The target was the chromosome partition protein Smc from a Chlamydiia bacterium, a member of a family that helps to organize chromosomes. The sequence used may represent one domain of it. All structures and binding effects described here were predicted by computation and were not measured.

Target sequence: MKSLTKWKALAFESELIAKDVLSKEFLSDELFQSYSKQVQRLKVEVEGLEALQSDPIRKNLEVIETRLRILNPEHRIQTNFEFFTRKISHFQSRLELLKESLEAFNAEYTNLSMHHVKRAAIEQEIALLESQLSDAVNQREALLA

Starting minibinder, 66 residues: SNDIDAELEEELREYAEFYVIMYRDEYPDDEEAQKKLDELEKELKEASIDELMEFVIENRDEIFND

The site was largely helical. The binder's first helix lay along the target from R76 to R94, while its third helix met E62, V63, T66, R67 and I70, as well as T79 and F83. Each trial was made on the running best and compared with it.

Incorporating F18D into the starting design was predicted to reduce affinity greatly. In the binder's first helix, F18 had packed against target F83, R86, K87 and H90, and the variant could not be placed reliably. Although aspartate complements the basic residues in charge, it probably could not replace the ring's broad nonpolar surface.

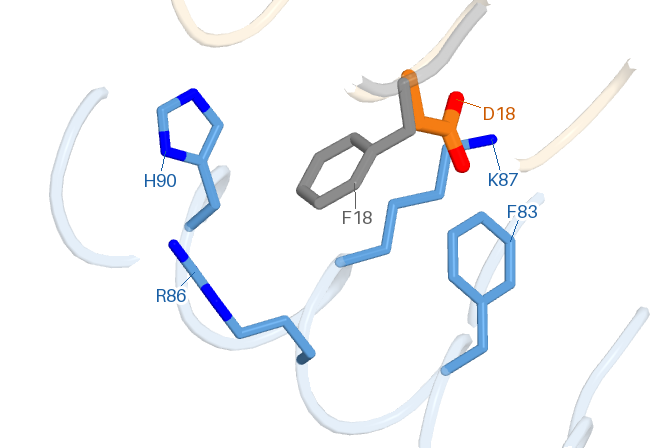
F18D overlaid on the earlier pose, with the old side chain gray, the new one orange and target F83, R86, K87 and H90 blue. Each close-up shows one of several predicted models, with close polar atoms joined by dashes; a bond that most other predictions lack is treated as absent in the text.

The next trial was I57T, and predicted affinity worsened. In the third helix, I57 had rested on target V63 and R67; with threonine, the pose became uncertain. Threonine is also branched, but its hydroxyl may have been ill suited to packing against valine and the aliphatic stem of arginine.

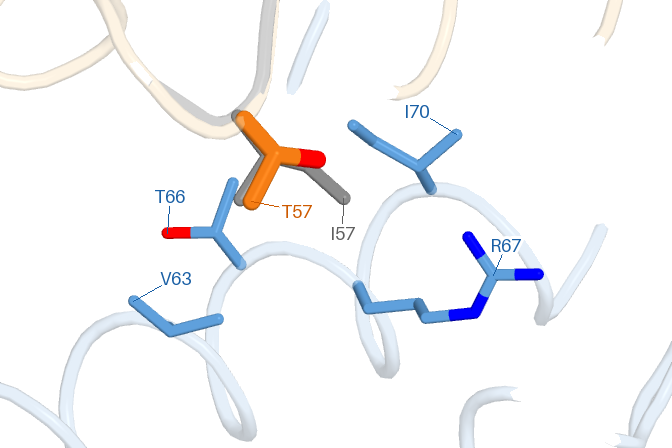
I57T overlaid on the earlier pose, beside target V63, T66, R67 and I70.

When F18L was introduced, the modelled complex was much weaker and had no dependable pose. Together with F18D, this suggested that hydrophobicity alone was insufficient, and that the surface around target F83 and H90 called for a large, flat ring.

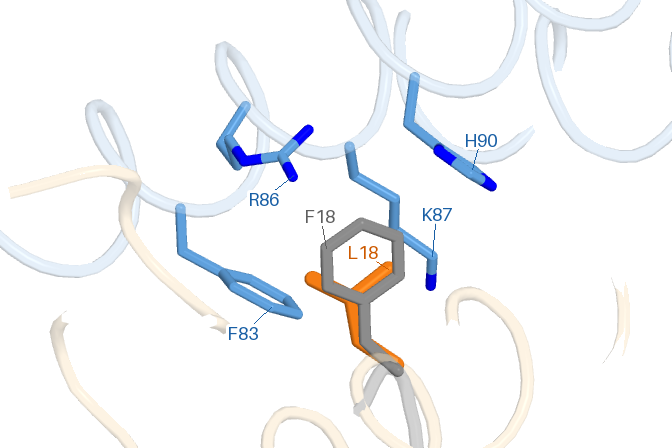
F18L overlaid on the earlier pose, beside target F83, R86, K87 and H90.

Incorporating I4Q left predicted affinity about the same. Near the start of the first helix, I4 had only grazed target R76. Glutamine packed on target F26 instead, and binder M53 gained contact with L71, but without evident benefit, so isoleucine was kept.

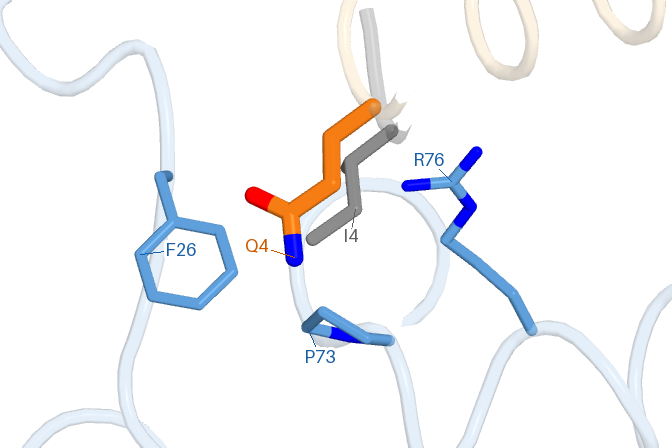
I4Q with target F26, P73 and R76.

L8F and I57L were tried together, and predicted affinity fell sharply. Binder L8 had packed on target R76 and I57 on V63 and R67, but no convincing arrangement remained. Both substitutions preserved nonpolar character, pointing to a problem of size or shape at one or both positions.

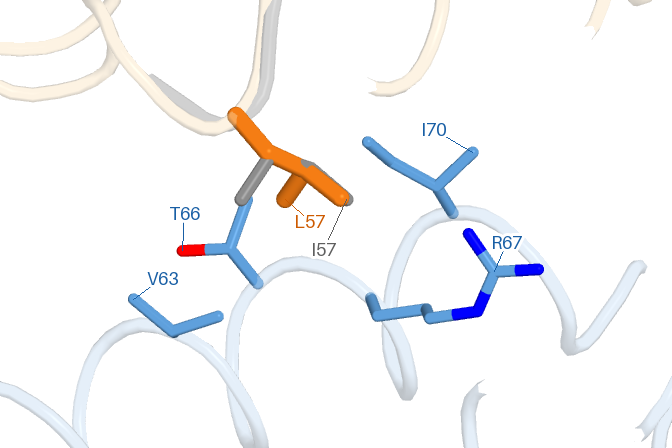
I57L overlaid on the earlier pose, beside target V63, T66, R67 and I70.

When R60Y was introduced, the modelled complex was about as tight as before. Tyrosine retained the third helix's packing on target T66 but lost the salt bridge to target E62, while binder I4 gained contact with F26. The bridge thus appeared dispensable in this setting, although the substitution was not adopted.

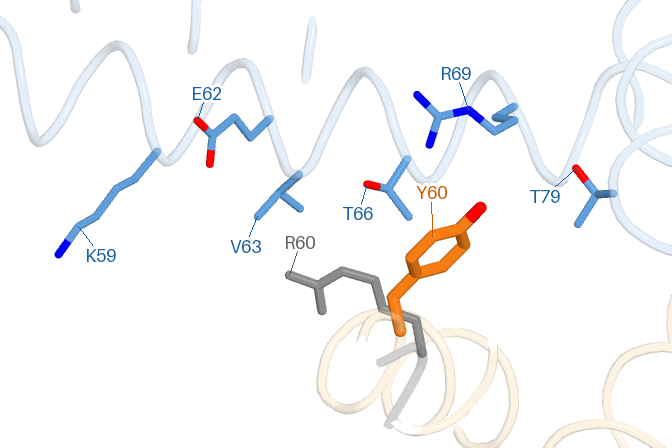
R60Y with target K59, E62, V63, T66, R69 and T79.

Incorporating L8Q, I57E and D61F was predicted to reduce affinity greatly, and the pose was unresolved. Binder D61 had made no stable target contact, whereas the other substitutions put polar groups where nonpolar side chains had met target R76, V63 and R67. Loss of that packing was a plausible cause, though not an isolated one.

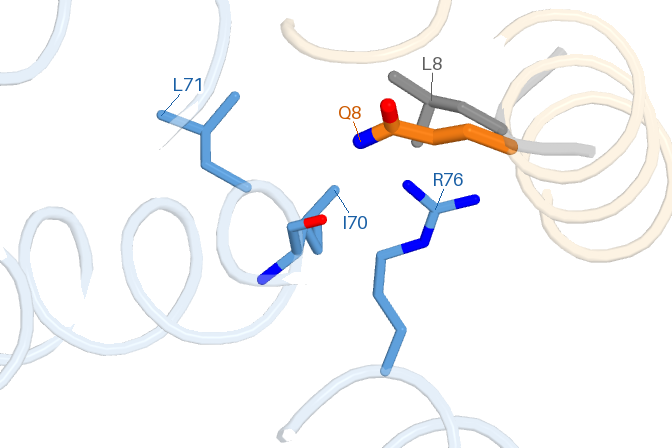
L8Q overlaid on the earlier pose, beside target I70, L71 and R76.

The following trial was E11N. Predicted affinity improved, and the variant became the running best. In the first helix, E11 had formed a salt bridge with target R76 and had both packed on and hydrogen-bonded to N80; asparagine kept only the hydrogen bond. The contacts did not explain the gain, though a shorter, neutral side chain may have fitted more easily.

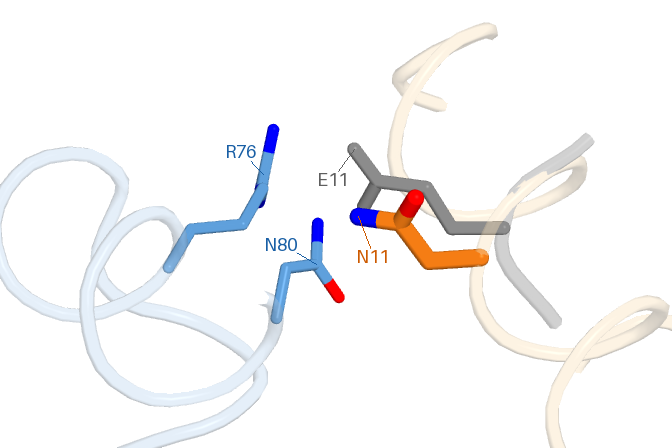
E11N with target R76 and N80.

When I63L was added, the modelled complex was tighter, and the substitution was carried forward. Near the end of the third helix, isoleucine had packed on target F83, whereas leucine merely brushed E82, F83 and R86. Binder F18 also lost contact with R86, and binder D25 its salt bridge to R94. Leucine's greater helix propensity may have helped, since the contacts offered no explanation.

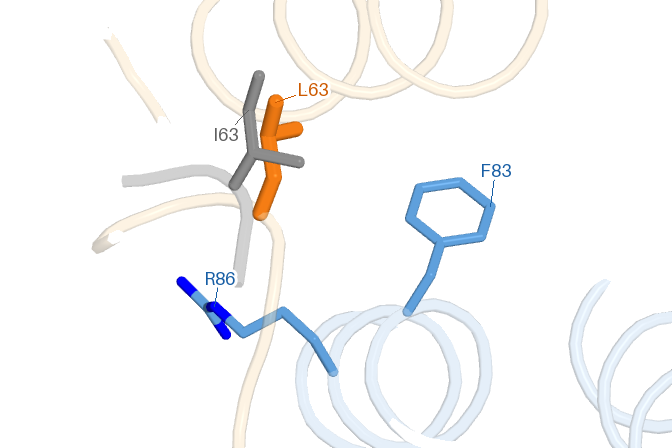
I63L with target F83 and R86.

Incorporating I4E, N11Y and E14Y was predicted to reduce affinity greatly, leaving no reliable pose. In the running best, binder I4 had packed on target F26 and P73 and made a backbone hydrogen bond to R76. Binder N11 had lightly touched R76 and N80, and E14 had packed on F83 and F84 and paired with K87. A charge at the nonpolar patch or crowding by either tyrosine could have been responsible.

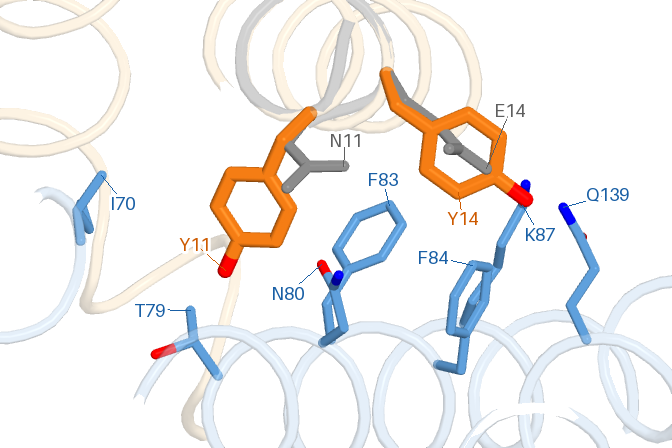
E14Y and N11Y overlaid on the earlier pose, beside target I70, T79, N80, F83, F84, K87 and Q139.

I4W, I49K and D66A came next. Predicted affinity improved, and all were retained. Tryptophan extended the packing at position 4 across target F26, L71, P73 and R76 and hydrogen-bonded to the backbone of E25, as suits a large ring with a polar NH. Neither of the other positions had been in steady contact, but K49 in the third helix now formed a salt bridge with target E25, and the terminal A66 grazed T85. Binder Y15 gained packing on N80 and D25 recovered its bridge to R94, while E7 lost one to R76. The tryptophan and lysine were both plausible contributors, but their effects could not be separated.

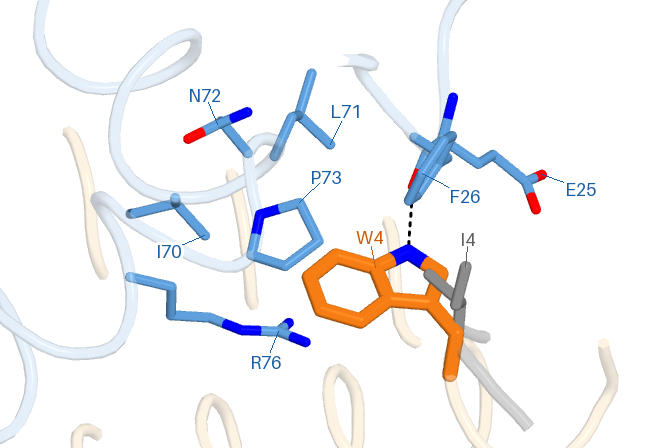
I4W with target E25, F26, I70, L71, N72, P73 and R76.

When Y15F and I57V were introduced, the modelled complex was tighter, giving a new running best. In the first helix, F15 kept the packing on target N80 and F83 but gave up tyrosine's hydrogen bond to N80, which binder N11 now engaged. V57 held V63 and R67 and added T66, while binder M53 gained packing on R67 and binder R60 on target E62. The slightly smaller side chains may have let the helices settle closer, though neither was tested alone.

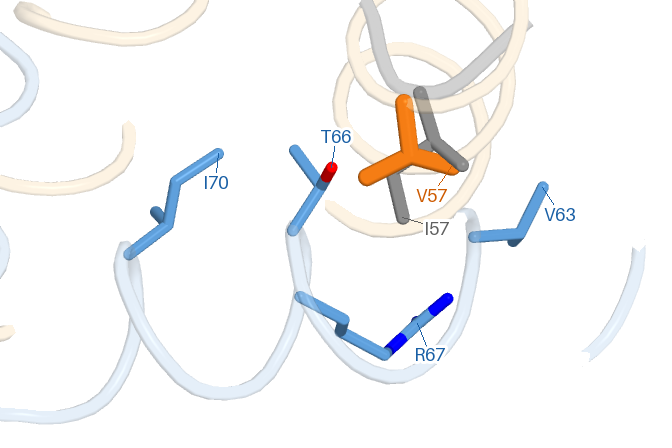
I57V with target V63, T66, R67 and I70.

Incorporating E14Y, V57Q and R60Y was predicted to reduce affinity greatly, and the binder's placement became doubtful. These substitutions replaced E14, by then hydrogen-bonded to target Q139, the valine against V63, T66 and R67, and the arginine paired with target E62. Since R60Y had earlier been tolerated alone, suspicion fell mainly on the other substitutions.

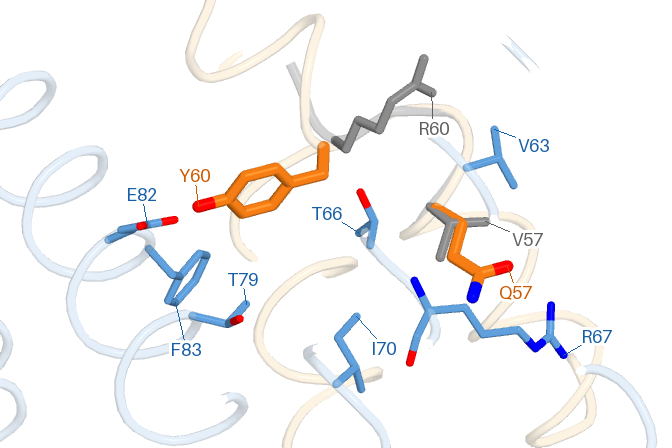
R60Y and V57Q overlaid on the earlier pose, beside target V63, T66, R67, I70, T79, E82 and F83.

F15E was then tried, and predicted affinity worsened greatly. Phenylalanine had covered target N80 and F83, whereas the glutamate variant found no credible pose. Both tyrosine and phenylalanine had been accommodated here, so removing the ring and placing a charge against F83 was probably costly.

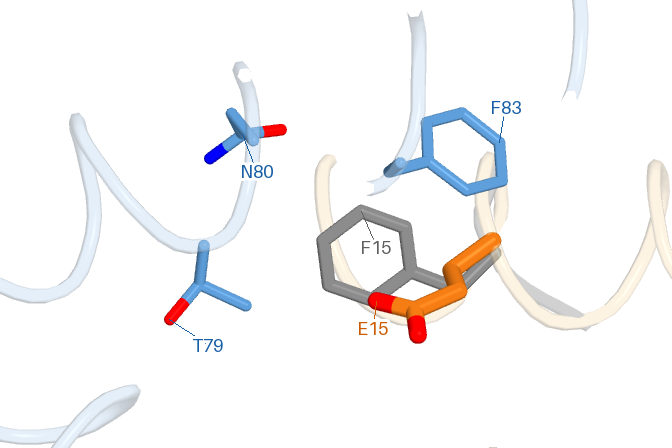
F15E overlaid on the earlier pose, beside target T79, N80 and F83.

When W4I, N11F and V57I were introduced, the modelled complex was much weaker and its geometry uncertain. The variant gave up tryptophan's broad packing around target F26 and the side-chain hydrogen bond to N80, and enlarged the residue against V63. Both isoleucines had appeared in well-placed designs, making phenylalanine at position 11 the likeliest, though unproven, source of disruption.

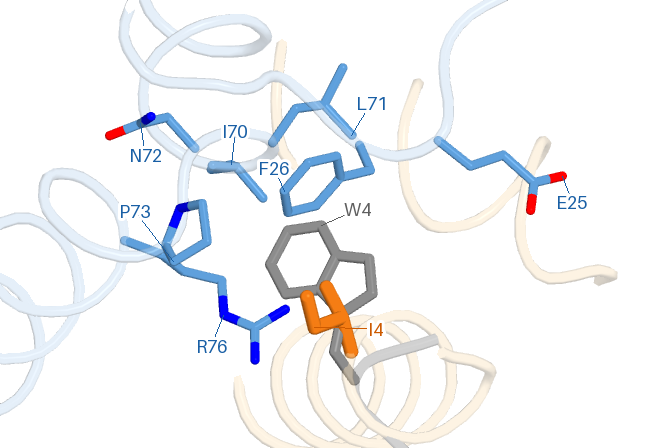
W4I overlaid on the earlier pose, beside target E25, F26, I70, L71, N72, P73 and R76.

Incorporating E14K and K49Y was predicted to reduce affinity greatly, with no trustworthy pose. Binder E14 had packed on target F83 and F84 and hydrogen-bonded to Q139, and K49 had paired with target E25. Lysine at position 14 may have been repelled by target K87, while tyrosine could not sustain the salt bridge; either could have contributed.

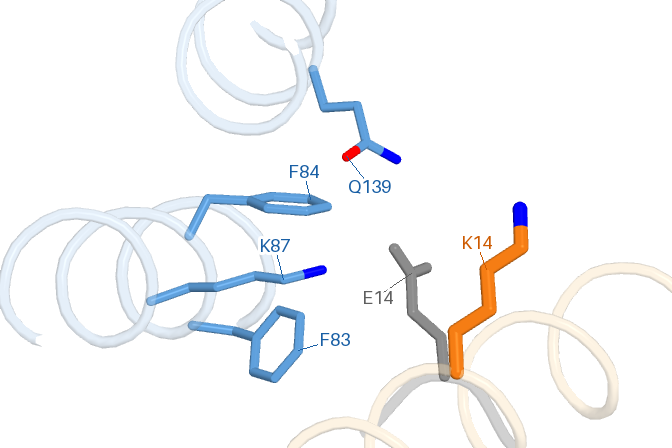
E14K overlaid on the earlier pose, beside target F83, F84, K87 and Q139.

The best design overall carried I4W, E11N, Y15F, I49K, I57V, I63L and D66A. It was predicted to bind far better than the starting design, with a confidently modelled interface.

Final sequence: SNDWDAELEENLREFAEFYVIMYRDEYPDDEEAQKKLDELEKELKEASKDELMEFVVENRDELFNA

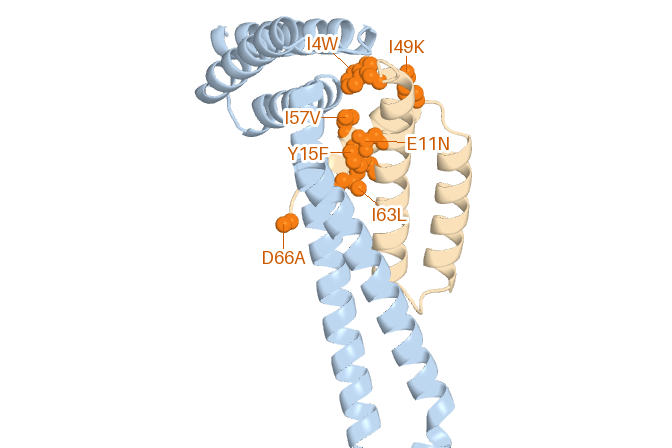
The final complex, with the target pale blue, the binder pale orange and side chains that differ from the start shown as orange spheres.

Taken together, the predictions favored aromatic rings at binder positions 15 and 18, against target F83 and its neighbors, with leucine nearby at 63 and a small amide at 11 for N80. With less certainty, because these positions were changed in combinations, they favored tryptophan at 4 over target F26 and P73, leucine at 8 on R76, a compact nonpolar residue at 57 against V63, T66 and R67, glutamate at 14 near K87 and Q139, and lysine at 49 opposite target E25. Binder M22, D25, M53 and F64 also supported the interface but were never varied, nor was D5, which remained close to the like charge of target E25. The predictions disfavored removing the ring at 15 or 18 and placing a polar side chain at 57, and, more tentatively, bulky rings at 11 or 14 and a positive charge at 14.